The target was a bacterial DUF6881 domain-containing protein.

Target sequence: MKCEWLHDDENDPILIYSEMDDERYEVRKIEFYRDGRYGYAYEAVEVGGSGLGEVPVPTIEEIAEDEFGHFVPMKISKEDFEKVWKGIVPE

Starting minibinder sequence: SEEEEKRIVKEFKQEGKALIEKYKERAKREGVSKELAQELGEEFFDIVEKYRAKGLPKDYIEIFLYINQYILRKLMYKVDKEGFTRFLKKAEQ

A model of the two together, with the target as the first chain:
Amino acid sequence: MKCEWLHDDENDPILIYSEMDDERYEVRKIEFYRDGRYGYAYEAVEVGGSGLGEVPVPTIEEIAEDEFGHFVPMKISKEDFEKVWKGIVPE
Amino acid sequence: SEEEEKRIVKEFKQEGKALIEKYKERAKREGVSKELAQELGEEFFDIVEKYRAKGLPKDYIEIFLYINQYILRKLMYKVDKEGFTRFLKKAEQ
């Protein structure tokens, strides 16, 4: 899932990439910030202040329908996620 | 009924947002602390218990936690990591 977050806080991410398992728990995550810095997380690894969520991620429809969040989620392929991941996370 | 569920969900979302704003404003005045995090968690679970008793589907608790994950990290995780982990696990029950 690729999710844009519309807000004005420089200390919060504006773009979130999440890969989830079949129960919708996050297994890999990348967070991008307005100033160009980023964070990522997988397993026990946490970089740049990022971390995996401990609750299931809601559906795209559930996230998009929330009036208070200002999230713009979309479904992406595993290939699209992998491309971003390989560009950020070192081998 | 579907209409009653929609009303319950709307009320939960409104009360949850008010809770978040209340503690955001308190944090601006006083700073973030373990006491603030513990009080936020207690009030949140009071709200959850109230609305679950009225029939709120569990999914909406998960939606609330996702939508507010970043402010909750700031108000709770950074000052009480172990407490925040327990908070999230309890919220899933």

All structures and binding effects here were computed, not measured.

## Trial 1: I67L+K78Y

After I67L+K78Y, predicted affinity was higher, and this variant became the parent. On binder helix 3, Leu67 kept isoleucine's contacts with target Asp66 and Phe71 but traded Gly69 for the target's hydrophobic Ile63. Binder Tyr78 hydrogen-bonded to the backbone of target Gly49, where lysine had no steady partner. Either change could have outweighed the losses elsewhere, including binder Lys13's salt bridge to target Asp66.

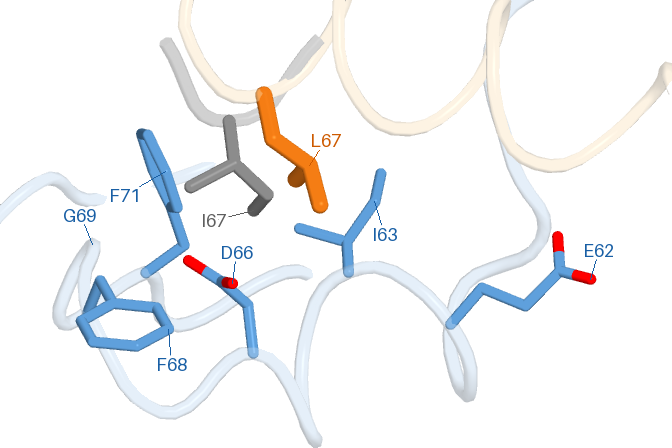
I67L, with the old side chain gray, the new one orange, and target residues including Ile63, Asp66 and Phe71 blue. Throughout, dashed lines are the polar contacts of just the one model drawn; some don't hold up in repeat predictions, and the text doesn't count them.

## Trial 2: Y66L+L88Y

My read on Y66L+L88Y was a large loss in predicted affinity. Binder Tyr66 had rested against target Val57, Pro58 and Ile63, and Leu88, on binder helix 4, against target Glu54. The variant could not be placed reliably, leaving its new contacts unknown.

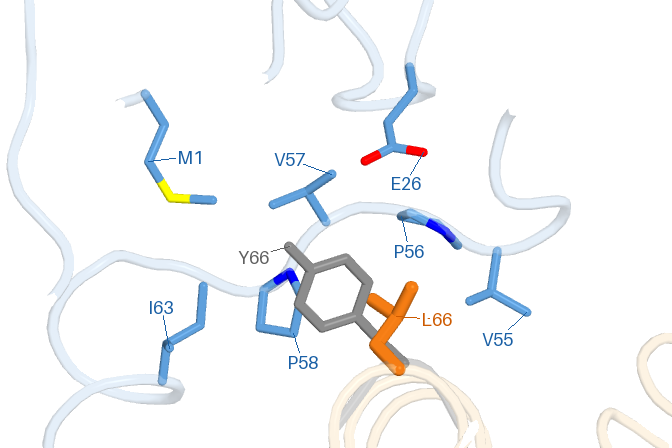
Y66L laid onto the parent's pose, near target Val57, Pro58 and Ile63.

## Trial 3: K17M+I63Y

With K17M+I63Y, the binder was predicted to hold the target far less tightly. Lys17, on binder helix 1, had leaned on target Phe68, and binder Ile63 on target Pro58 and Glu62. No dependable complex emerged to show which change mattered.

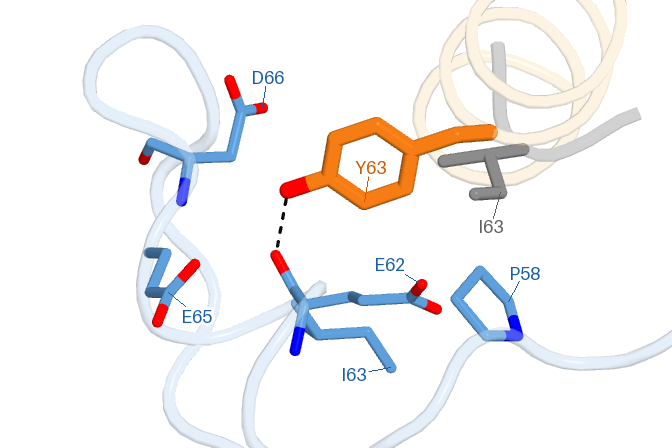
I63Y beside target Pro58 and Glu62.

## Trial 4: K74Y+Y78L

Against the parent, K74Y+Y78L was predicted to bind worse. Binder Lys74 had formed salt bridges with Asp9 and Asp12 in a target loop, which neutral tyrosine could not replace. Binder Leu78 also lacked a hydroxyl for bonding to target Gly49, and neither new side chain found a steady contact.

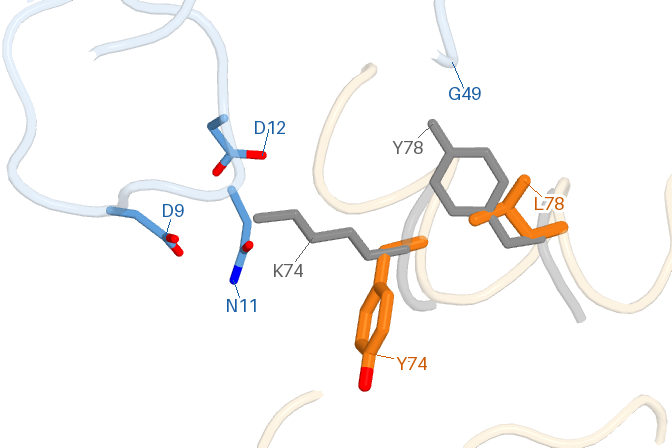
K74Y+Y78L with target Asp9, Asn11, Asp12 and Gly49.

## Trial 5: I63V+Y66V

After I63V+Y66V, computed affinity was far lower, and the binder's placement was uncertain. Both changes shrank side chains that had met target Pro58 and its neighbors, so the valines may have been too short to cover that patch.

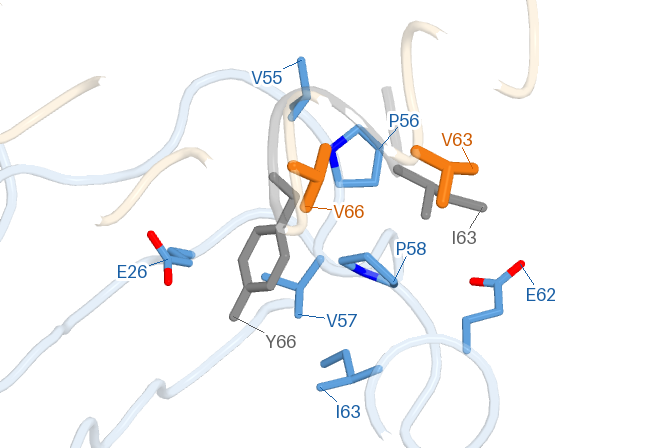
I63V+Y66V near target Val57, Pro58, Glu62 and Ile63.

## Trial 6: L40F+Y78K

I read L40F+Y78K as making no real difference to predicted affinity, and the parent stayed. Position 40, on binder helix 2, had no steady target contact either way, while Lys78 gave up the bond to target Gly49. That hinted that Leu67 had mattered more in trial 1, though L40F clouded the comparison.

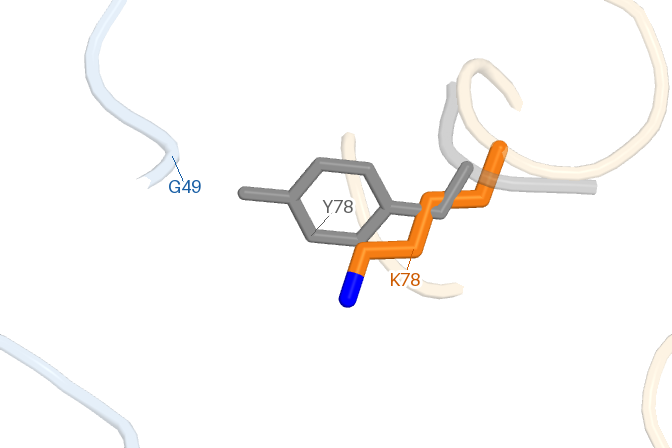
Y78K beside target Gly49.

## Trial 7: E62Y+I63Y

With E62Y+I63Y, the modelled binder held on less tightly. Binder Tyr62 still lay against target Val55 and Pro56, and binder Tyr63 against target Pro58 and Glu62. These were the same partners as before, so the contacts did not explain the loss.

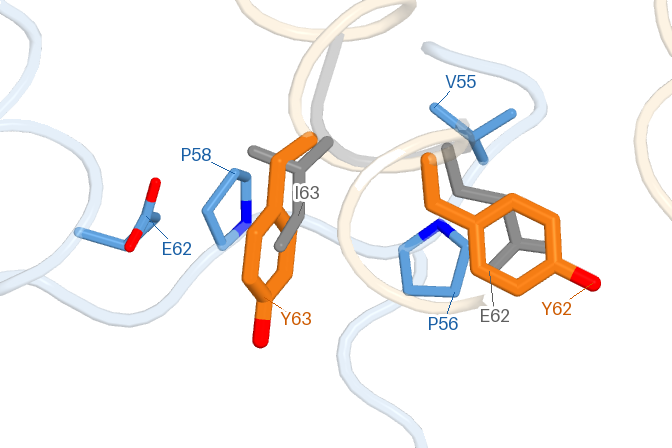
E62Y+I63Y with target Val55, Pro56, Pro58 and Glu62.

## Trial 8: R73N+K74N

R73N+K74N fell below the parent in predicted binding. Removing binder Arg73 took a positive charge away from target Lys29, which might have eased repulsion. But binder Asn74 only grazed target Asp12, where lysine had bridged Asp9 and Asp12. Together with trial 4, this suggested that the acidic loop favored a positive partner.

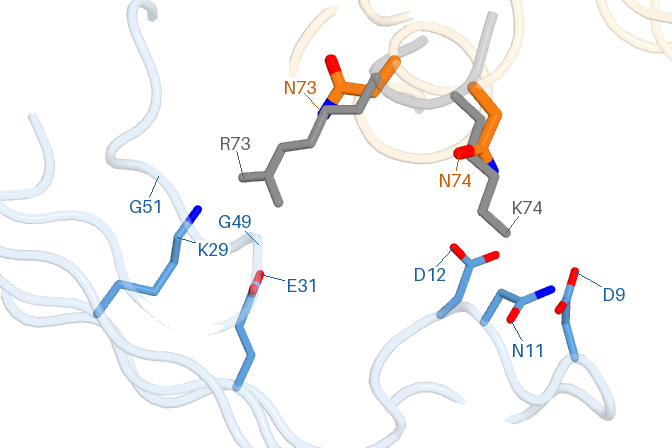
R73N+K74N near target Asp9, Asp12, Lys29 and Glu31.

## Trial 9: K13S+L67F

After K13S+L67F, expected affinity dropped sharply, with no trustworthy binding arrangement. Binder Lys13 had only brushed target Phe68, whereas binder Leu67 had nestled among target Ile63, Asp66 and Phe71. Phenylalanine may have been too bulky there, though it was not tested alone.

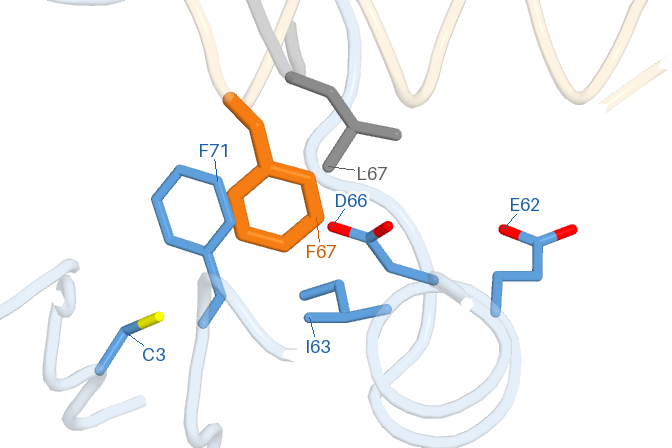
L67F among target Ile63, Asp66 and Phe71.

## Trial 10: E62L+L67N

My read on E62L+L67N was a steep predicted loss, and the complex was too uncertain to inspect. Binder Glu62 had lain against target Val55 and Pro56. Replacing it may have hurt, as might offering polar asparagine to target Ile63 and Phe71, Leu67's hydrophobic partners.

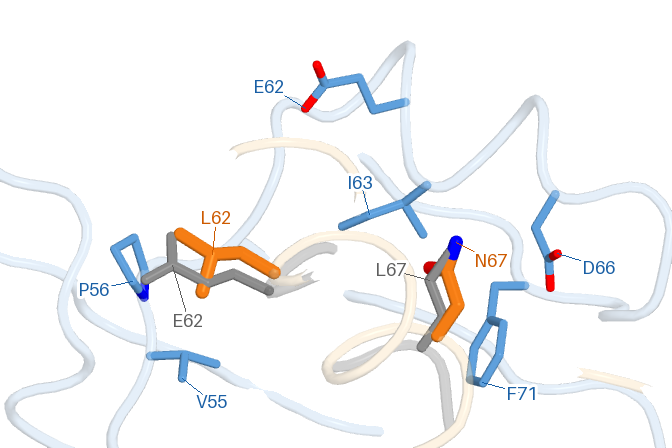
E62L+L67N with target Val55, Pro56, Ile63 and Phe71.

## Trial 11: E62L+Y66I

With E62L+Y66I, predicted binding was much weaker, again without a reliable placement. Every aliphatic replacement of binder Tyr66 had fared badly, suggesting that target Val57, Pro58 and Ile63 preferred its broad ring. Each came with another change, however, and E62L had also featured in trial 10.

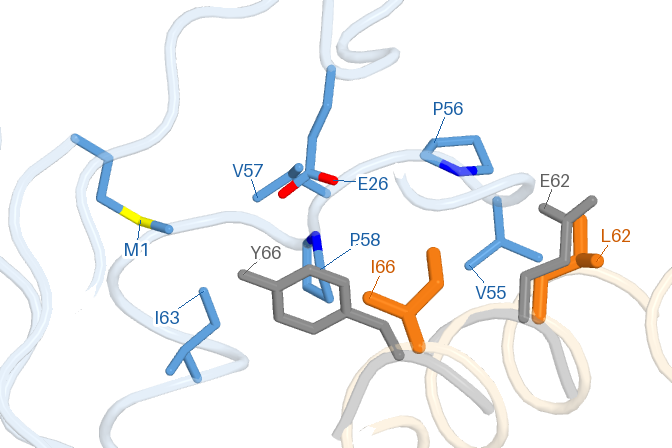
E62L+Y66I laid onto the parent's pose, near target Val55, Pro56, Val57 and Pro58.

## Trial 12: D59K+L88I

Compared with the parent, D59K+L88I was predicted to bind far better, and it became the new parent. Asp59, on binder helix 3, had no steady contact, though in the starting design it had sat near the like-charged target Glu62. Lysine formed a salt bridge with that glutamate.

Binder Ile88 touched target Glu54 as leucine had, while binder Leu65, Arg73 and Tyr77 gained packing against target Val55, Ser50 and Glu46, respectively. Both changes may have contributed.

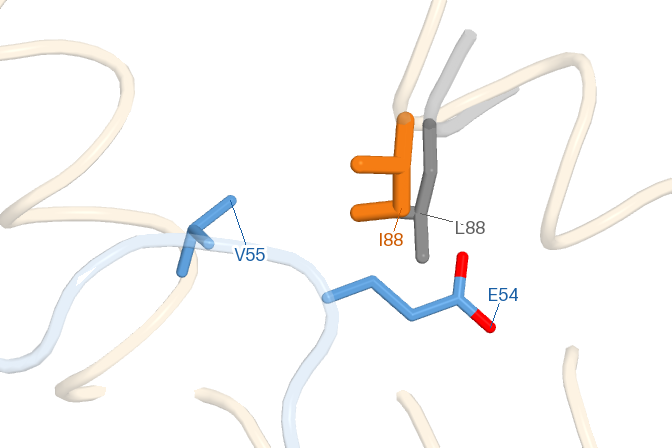
L88I beside target Glu54 and Val55.

## Trial 13: L67K+Y78K

After L67K+Y78K, predicted affinity was lower. Binder Lys67 kept leucine's partners, adding a salt bridge to target Asp66 and a hydrogen bond to the backbone of target Ile63. Binder Lys78 lost contact with target Gly49, but that change had been tolerated in trial 6. Placing a charge among hydrophobic neighbors perhaps cost more than the new bonds repaid.

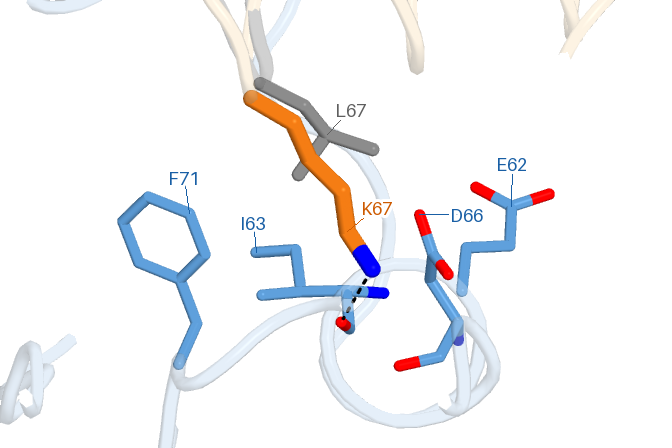
L67K among target Ile63, Asp66 and Phe71.

## Trial 14: Y70R+K81E

I read Y70R+K81E as a large loss in computed affinity. Binder Tyr70 had fitted against target Trp5, Pro13 and Ile16 and hydrogen-bonded to Glu31. Arginine formed salt bridges to target Asp12 and Glu31 and a hydrogen bond to Tyr33, but lost Ile16. On binder helix 4, K81E broke a salt bridge to target Glu46. Either the missing ring or the reversed charge could have been responsible.

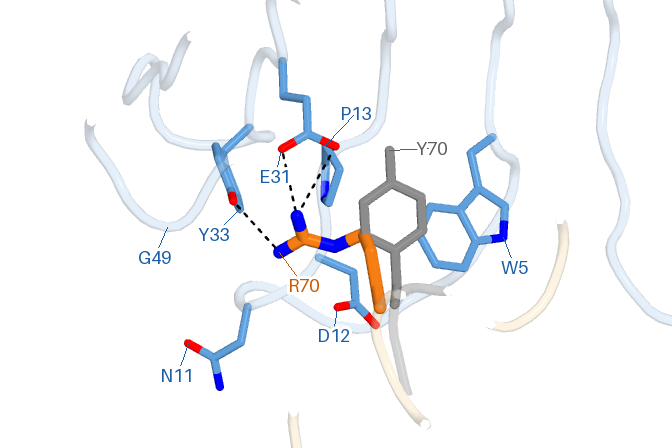
Y70R near target Trp5, Asp12, Pro13, Glu31 and Tyr33.

## Trial 15: K28D+I88L

With K28D+I88L, the binder was expected to bind less tightly. Position 28, on binder helix 1, made no steady target contact before or after. Binder Leu88 still met target Glu54, but the packing on target Ser50 and Glu46 gained in trial 12 disappeared. Isoleucine may have helped seat the neighboring helix, although K28D could also have mattered.

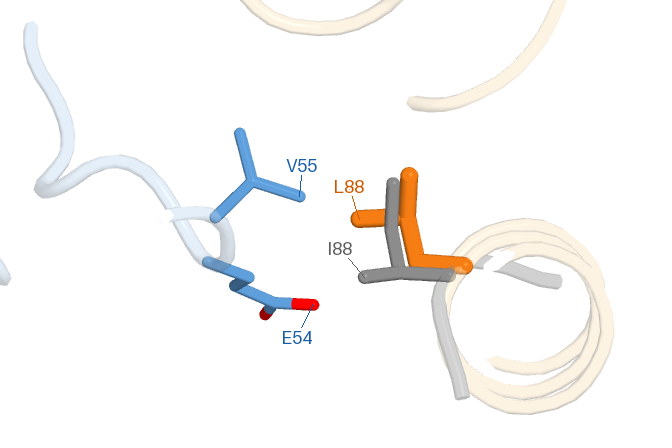
I88L beside target Glu54 and Val55.

## Trial 16: F84Y+E92T

F84Y+E92T beat the parent in predicted binding and was carried forward. On binder helix 4, Tyr84 rested on target Glu54 as phenylalanine had. Binder Glu92 had skimmed target Glu54, Val55 and Pro56, while threonine skimmed only Val55. The contacts offered no clear explanation, though removing a negative charge near target Glu54 may have helped.

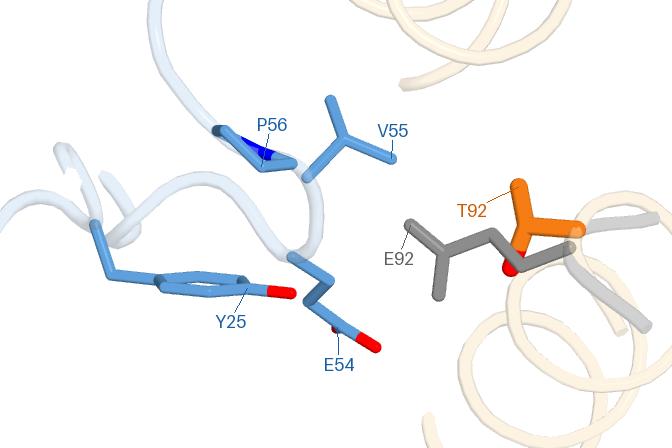
E92T near target Glu54, Val55 and Pro56.

## Trial 17: Q69R+I88M

After Q69R+I88M, modelled affinity was far lower. Binder Gln69 had hydrogen-bonded to target Lys29, and arginine replaced that bond with a likely repulsion between positive charges. Binder Met88 reached target Val55 as well as Glu54, but binder Arg73 lost its salt bridge to target Glu31, and binder Tyr77 its packing on target Glu46. Neither change was isolated.

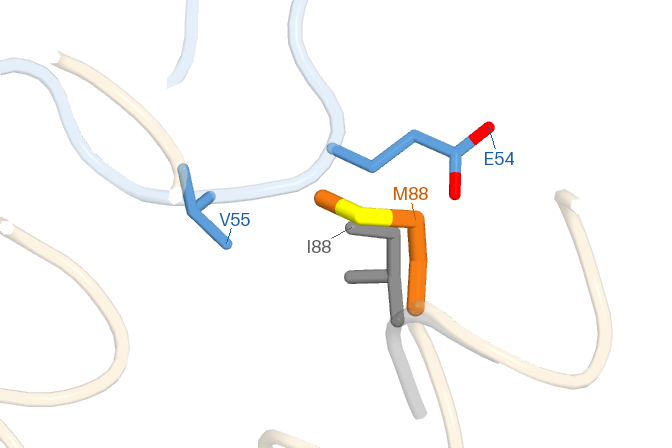
I88M beside target Glu54 and Val55.

## What this target wants

The best design came from trial 16 and was predicted to bind far better than the start. It carried D59K+I67L+K78Y+F84Y+L88I+E92T.

Final sequence: SEEEEKRIVKEFKQEGKALIEKYKERAKREGVSKELAQELGEEFFDIVEKYRAKGLPKKYIEIFLYLNQYILRKLMYYVDKEGYTRFIKKATQ

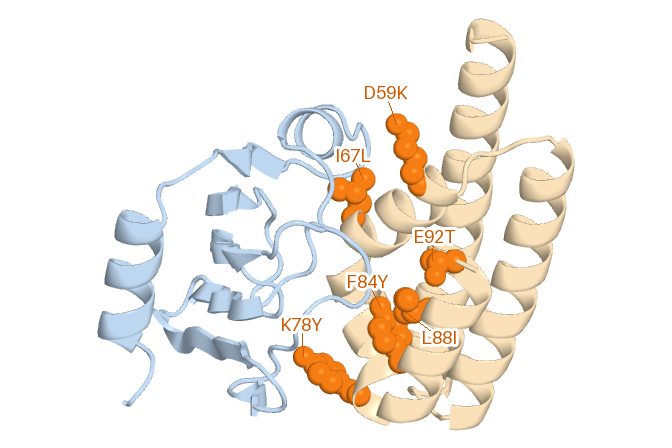
The final complex, with the target pale blue, the binder pale orange, and side chains that differ from the start as orange spheres.

Because changes came in pairs, preferences at single positions remain inferences. The predictions favored a hydrophobic core on binder helix 3: Ile63 and aromatic Tyr66 around target Pro58, medium-sized Leu67 against target Ile63 and Phe71, and Tyr70 against target Trp5, Pro13 and Ile16.

Around that core, they favored lysines facing the target's acids: binder Lys59 opposite Glu62, Lys74 opposite Asp9 and Asp12, and Lys81 opposite Glu46. Target Lys29 suited a neutral hydrogen-bonding partner, binder Gln69. Near target Glu54 and Val55, the preferred helix 4 residues were Tyr84, Ile88 and an uncharged Thr92.

The predictions argued against shrinking binder Tyr66, putting tyrosine at 63, making 67 aromatic or polar, placing a positive charge at 69, or giving up the lysines at 74 and 81. New salt bridges alone were no guarantee, since variants that gained them at core positions 67 and 70 were still predicted to bind worse.